# Reading a minibinder interface, one step at a time

The target is S-adenosylmethionine decarboxylase from Bacteroidota: MSYIPGLHILAEIITEEQYLLEEFSSLKEYLNELVKRYELTEVGQVFHNFQPAGFTGVLCLTESHISIHTWPENHLLTLDIYLSNYQKQNDQKARDIFENLKIFFRAKSFNVQEIKR

The starting design is a 72-residue minibinder: GEKVELTEEQKRAFNRAFGYYFLYRLEARGYGADSEQAQEALEELEEAIEEFEEQYGLDVRYDDDDIDVYER

The target's site is mostly helical, with nonpolar and aromatic residues (Y19, L20, Y30, Y38, I103, F104) among charged ones (E29, E33, R37, D96, R106). The binder meets it mainly through its first helix. All structures and outcomes here are computed rather than measured, and real binding may differ.

Each step mutates the current lead, initially the starting design, and is compared with it. Mutations always refer to the binder.

## Step 1: Q37E

Q37, in the binder's second helix, rests against target Y19, and its backbone hydrogen-bonds to target R106. Would Q37E help or hurt?

Prediction: It probably hurts. Glutamate keeps both contacts, while binder R29 loses its salt bridge to target E29. The local contacts offer no clear explanation.

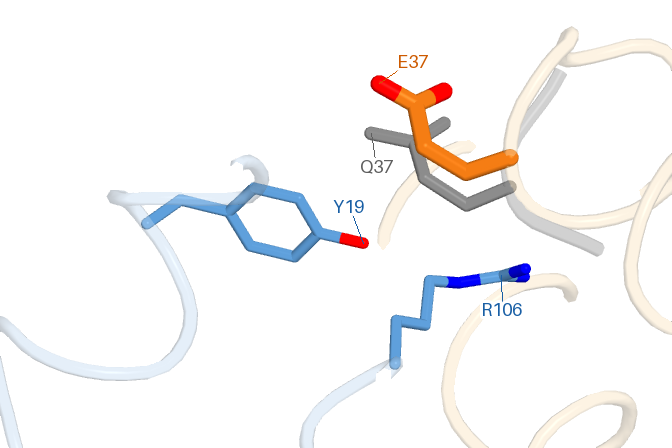
Q37E beside target Y19 and R106, with the old side chain gray, the new one orange and target residues blue. These views use one predicted model apiece and draw its polar contacts as dashes; the text follows the consensus of the predictions, so the two can differ.

## Step 2: L23M and A41F

Binder L23, in the first helix, lies against target F104; binder A41, in the second, grazes target R106. Up, down or flat for this pair?

Prediction: Down. Methionine adds target Y30 and phenylalanine meets R106, but binder E27 and Q37 lose their bonds to that arginine. The added bulk may disturb its polar partners, though either mutation could be responsible.

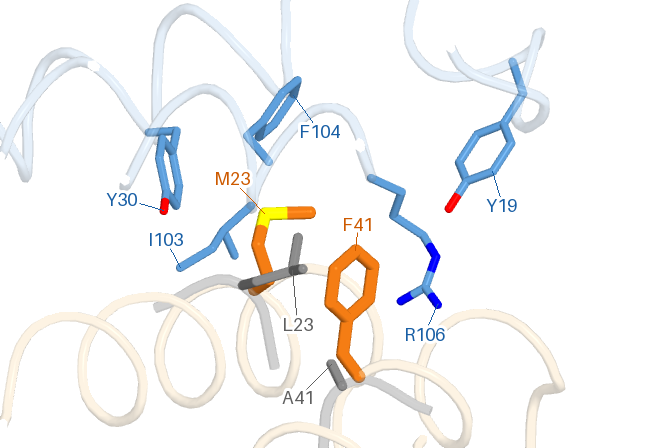
L23M and A41F with target Y30, F104 and R106.

## Step 3: Y20L

Y20, in the binder's first helix, leans on target I103. Does Y20L improve predicted affinity?

Prediction: No, it drops sharply. Leucine still reaches I103, but binder N15 loses its packing against target D96. A broad ring may seat the helix in a way that leucine cannot.

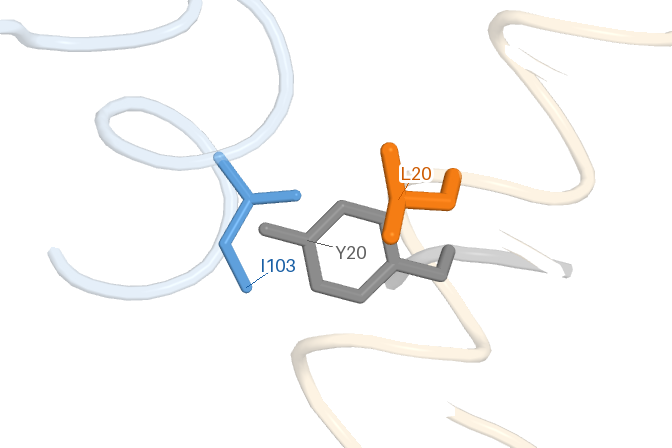
Y20L next to target I103.

## Step 4: R16M and Y20I

Binder R16 only brushes target I103, which binder Y20 contacts one turn along. Gain, loss or no change from R16M with Y20I?

Prediction: Loss. Methionine finds target E99 and isoleucine retains I103, while binder R25 loses its salt bridge to target E33. The missing ring is a plausible cause, given step 3, but this pair cannot prove it.

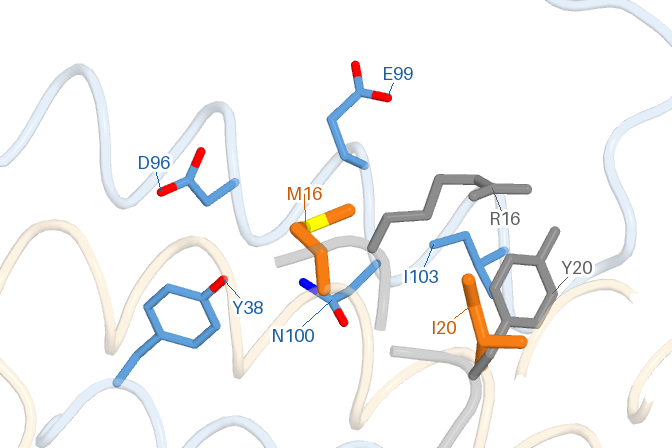
R16M and Y20I with target D96, E99, N100 and I103.

## Step 5: F18V

F18, in the binder's first helix, sits against target L34 and R37. Is F18V worth synthesizing for tighter binding?

Prediction: Yes, the expected gain is large. Valine keeps R37, binder F22 now reaches target L34 and R37, and binder L26 reaches target F104. The smaller side chain seems to let its neighbors settle closer. This variant becomes the current lead.

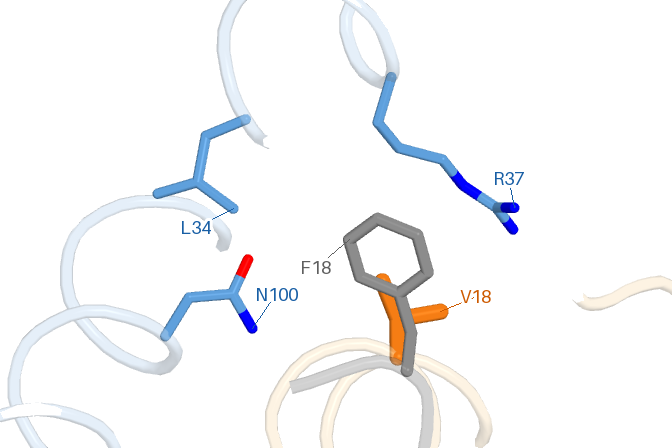
F18V with target L34, R37 and N100.

## Step 6: R25K and E27Y

Further along that helix, binder R25 forms a salt bridge with target E33, and binder E27 with target R106. Would R25K with E27Y help or hurt?

Prediction: It helps, and both mutations join the current lead. The salt bridges disappear, leaving lysine just touching E33 and tyrosine just touching target Y19. These contacts do not explain the gain, although exposed salt bridges often contribute little because water competes for the charges.

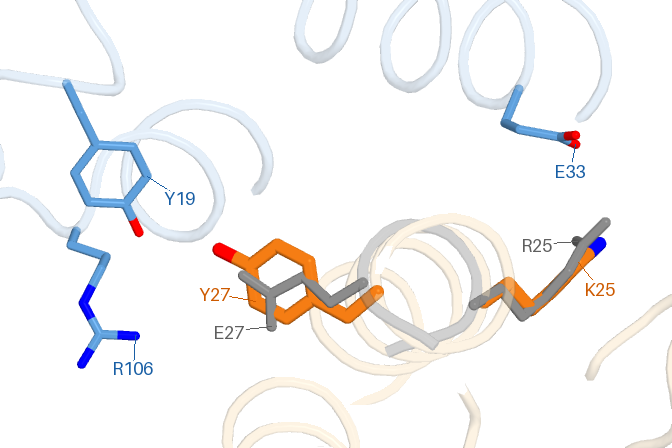
R25K and E27Y with target Y19, E33 and R106.

## Step 7: F22I and D68S

Binder F22 spans target Y30, E33, L34 and R37. D68, on the binder's second strand, skims target R37. Up, down or flat with F22I and D68S?

Prediction: Far down. Isoleucine keeps only Y30 and E33, serine makes no lasting contact, and binder L26 leaves target F104. Lost ring packing is the likelier cause, though the mutations are not separated.

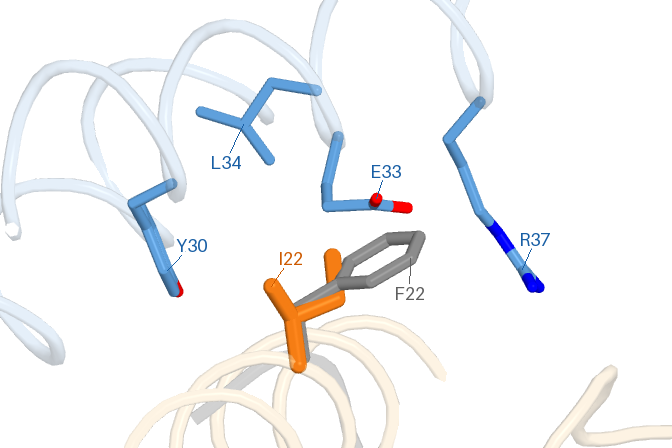
F22I with target Y30, E33, L34 and R37.

## Step 8: N15S

Binder N15 hydrogen-bonds to target Y38, N100 and the backbone of D96. Does N15S improve predicted affinity?

Prediction: No, it holds about steady, and the current lead stays. Serine keeps only the bond to N100. The binder repositions, its K11 and R12 forming salt bridges with target E39 and D96 respectively, which may offset the loss.

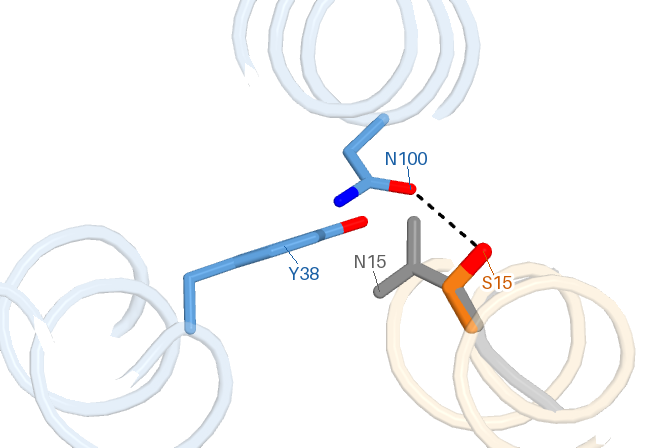
N15S with target Y38 and N100, the old binder overlaid on the new pose.

## Step 9: Y20Q

Binder Y20 still rests on target I103. Gain, loss or no change from Y20Q?

Prediction: Loss. Glutamine hardly reaches I103, the binder moves, and its N15 lets go of target D96. A flexible polar side chain is probably a poor substitute for a ring on this nonpolar spot.

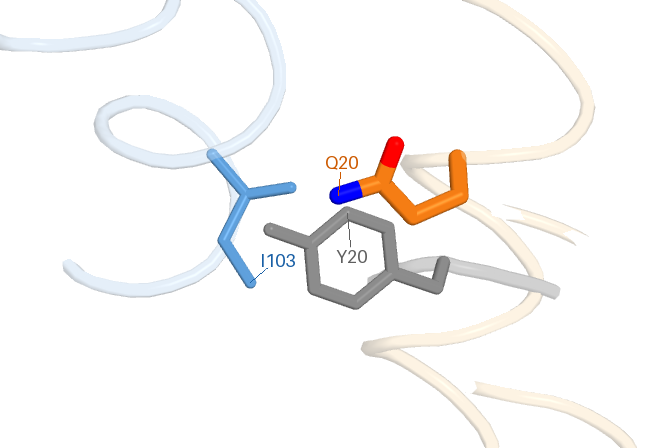
Y20Q next to target I103.

## Step 10: R12S

R12, early in the binder's first helix, lies against target Q92. Is R12S worth synthesizing for tighter binding?

Prediction: Probably not, as binding looks unchanged. Serine hydrogen-bonds to Q92, apparently an even trade at the edge of the site. The current lead keeps arginine.

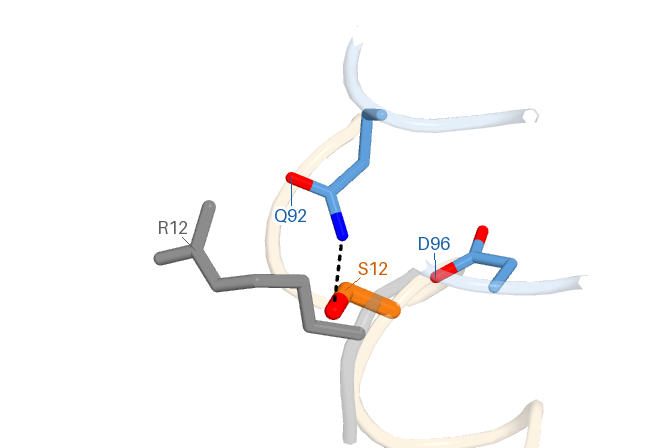
R12S with target Q92 and D96.

## Step 11: L23I

Binder L23 contacts the ring of target F104. Would L23I help or hurt?

Prediction: It hurts badly. Isoleucine touches F104 and target R106, but the binder is displaced and its N15 loses hydrogen bonds to target D96 and N100. The two side chains are isomers, so shape probably matters: isoleucine branches next to the backbone and may fit poorly here.

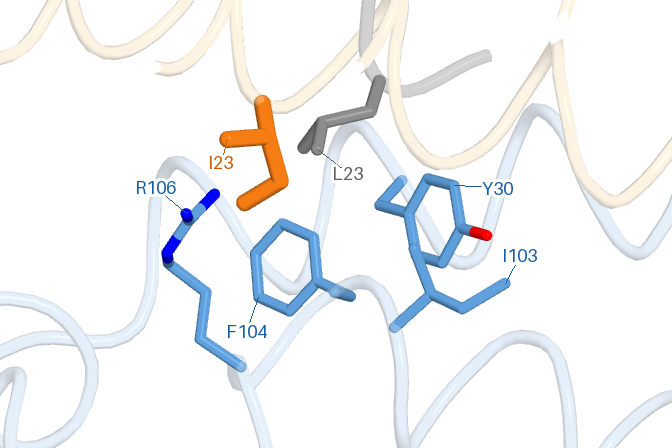
L23I with target Y30, I103, F104 and R106.

## Step 12: F22W and Y31W

Binder F22 covers target Y30, E33, L34 and R37, while binder Y31 lightly touches target Y19. Up, down or flat with tryptophan at both?

Prediction: Steeply down. Binder W31 makes fuller contact with Y19, but binder W22 loses L34 and R37. The larger ring may not fit where phenylalanine does, although either mutation could contribute.

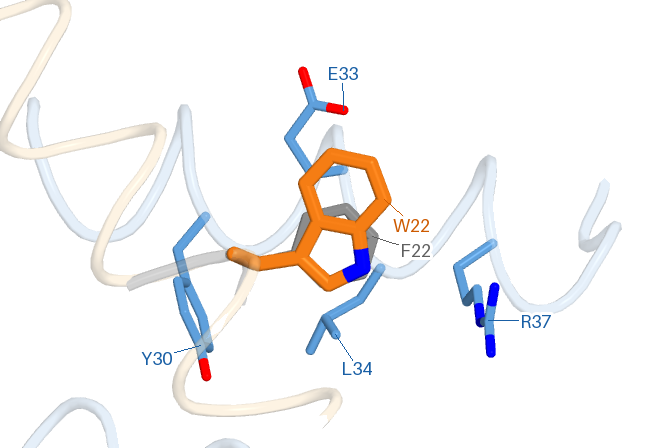
F22W with target Y30, E33, L34 and R37.

## Step 13: F22M and L23A

Binder F22 lies along the target helix bearing Y30, and binder L23 meets target F104. Does F22M with L23A improve predicted affinity?

Prediction: No, it falls a long way. Methionine loses target R37, alanine merely grazes Y30, and binder L26 also parts from F104. Together the mutations probably hollow out the nonpolar center.

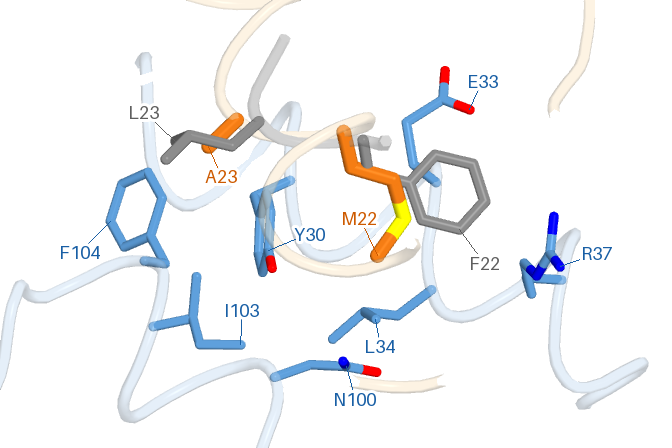
F22M and L23A with target Y30, L34, R37 and F104.

## Step 14: V18A and F22R

Binder V18 and F22 both touch target R37, and F22 also meets target Y30, E33 and L34. Gain, loss or no change from V18A with F22R?

Prediction: A large loss. The binder cannot be placed reliably, so its new contacts are unknown. Trimming valine while putting a positive charge near L34 and R37 plausibly spoils the fit.

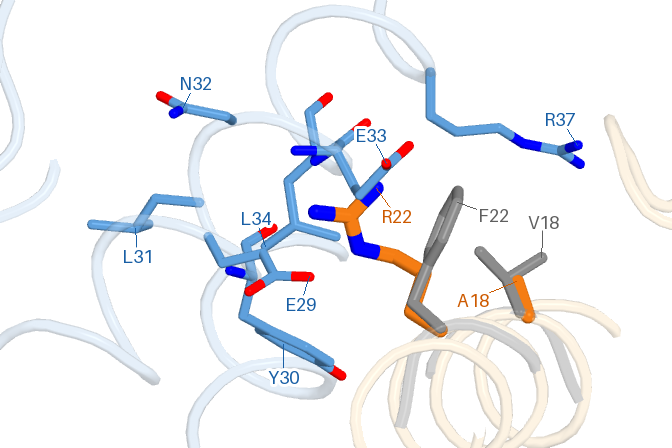
V18A and F22R, overlaid on the earlier design's pose, with target Y30, E33, L34 and R37.

## Step 15: F22L and L23M

Binder F22 stretches from target Y30 to R37, with binder L23 against target F104. Is F22L with L23M worth synthesizing for tighter binding?

Prediction: No, it is expected to bind worse. Leucine keeps only Y30, and methionine trades F104 for target Y30 and I103. New salt bridges, from binder K25 to target E33 and binder E44 to target R106, apparently cannot make up for the altered packing.

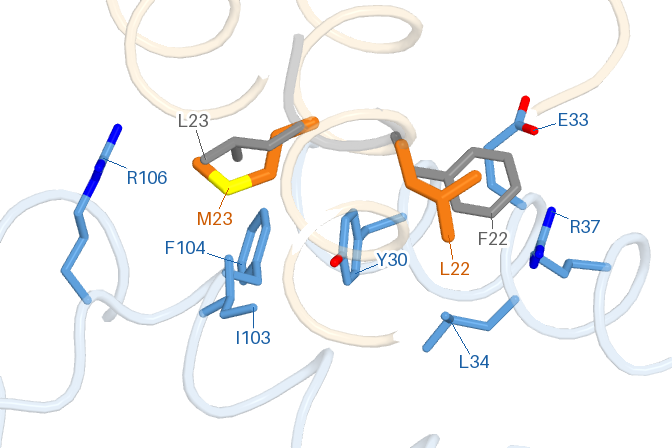
F22L and L23M with target Y30, E33, I103, F104 and R106.

## Step 16: R16E and G19S

Binder R16 has only slight contact with target I103, and binder G19 hydrogen-bonds through its backbone to target Y30. Would R16E with G19S help or hurt?

Prediction: It helps, and the current lead takes both. Glutamate lies against I103, while serine hydrogen-bonds to Y30 and nestles against Y30 and I103. The binder adjusts its position, with its K11 and R12 gaining salt bridges to target E39 and D96. Serine may fill a gap left by glycine, but the credit belongs to the pair.

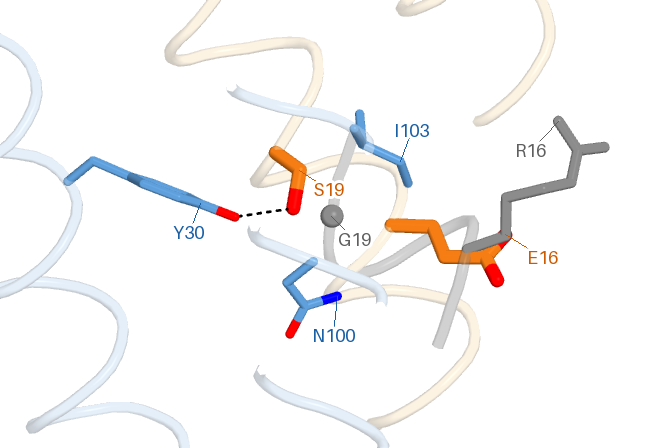
R16E and G19S with target Y30, N100 and I103.

## Step 17: R29E and D68Y

Binder R29 forms a salt bridge with target E29, and binder D68 now forms one with target R37. Up, down or flat with R29E and D68Y?

Prediction: Sharply down, with no dependable placement of the binder. One mutation would bring negative charges together and the other removes the charge facing R37; either could explain the result.

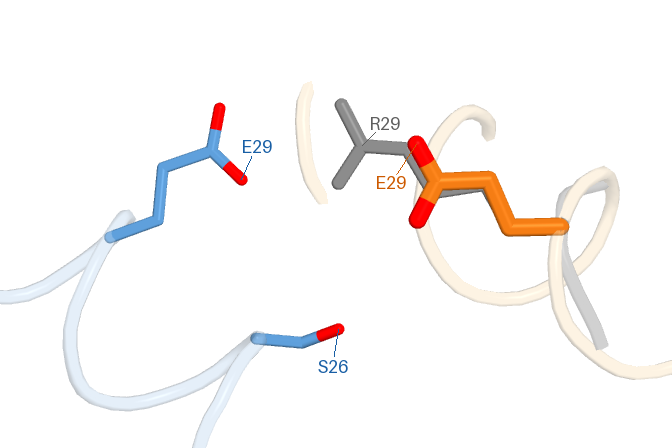
R29E, overlaid on the earlier design's pose, with target S26 and E29.

## Step 18: F22Y and Y27E

Binder F22 now contacts target E29, Y30, E33 and F104. Binder Y27 touches target L20 and hydrogen-bonds to target E17. Does F22Y with Y27E improve predicted affinity?

Prediction: No, it drops. Binder Y22 keeps the ring's contacts and adds a hydrogen bond to E33. Binder E27 regains its salt bridge to target R106 but loses L20 and sits near the negative E17. That repulsion, or the cost of burying a hydroxyl, may outweigh the new bonds.

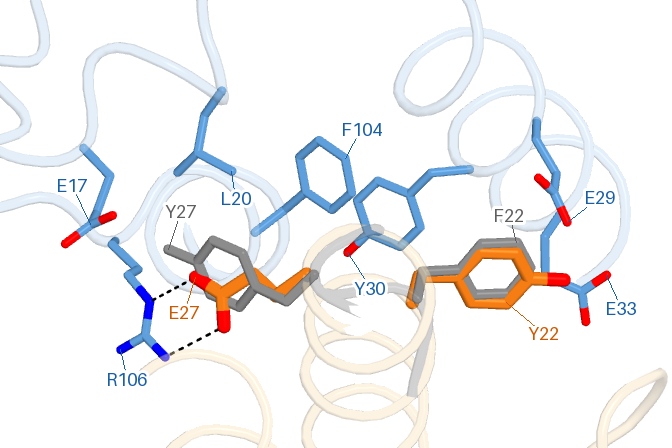
F22Y and Y27E with target E17, L20, Y30, E33 and R106.

## Step 19: I67A

I67, on the binder's second strand, hydrogen-bonds through its backbone to target R37. Gain, loss or no change from I67A?

Prediction: Loss. Alanine has no persistent target contact, and binder K11 loses its salt bridge to target E39. The backbone chemistry is unchanged, so isoleucine's side chain may be holding the strand in position.

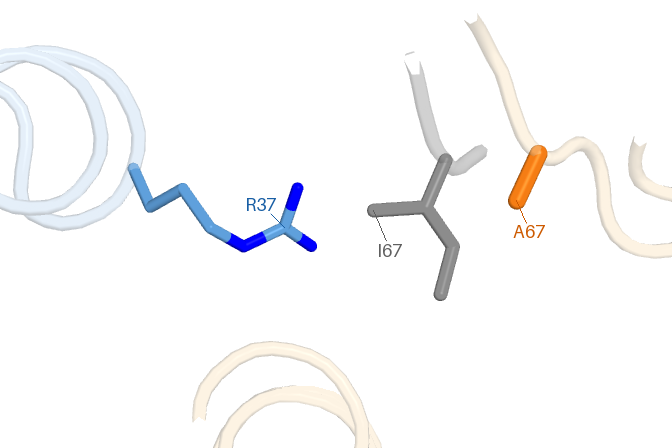
I67A next to target R37.

## The final design

The best design is the lead from step 16, carrying R16E, F18V, G19S, R25K and E27Y. It is predicted to bind far better than the start, with a confidently modelled interface.

Its sequence is: GEKVELTEEQKRAFNEAVSYYFLYKLYARGYGADSEQAQEALEELEEAIEEFEEQYGLDVRYDDDDIDVYER

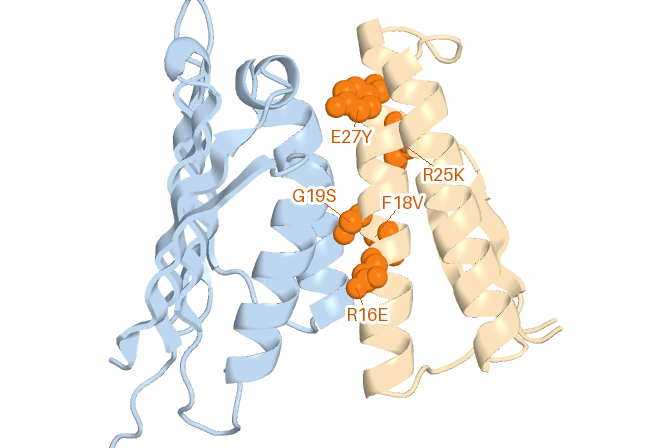
The final complex, with the target pale blue, the binder pale orange and side chains that differ from the start as orange spheres.

## What this target wants

The predictions favor a helix with a closely fitted nonpolar center against target Y30, I103 and F104. On the binder, they favor tyrosine at 20, phenylalanine at 22 and leucine at 23, with L26 alongside. Every variant altering 20, 22 or 23 fares worse, although 22 is only ever changed together with another position. At 18, facing target R37, they favor valine over the bulkier phenylalanine.

Around this center, the modelled gains come in pairs: binder E16 with S19, near target I103 and Y30, and binder K25 with Y27, near target E29 and E17. The predictions also favor keeping binder I67 and, taken together, the charges of binder R29 and D68 opposite target E29 and R37. Binder positions 12 and 15 each tolerate serine.

The changes to avoid, on this computed evidence, are losing the ring at binder position 20, branching next to the backbone at 23, placing acids near target E17 or E29, and trading central packing for extra salt bridges.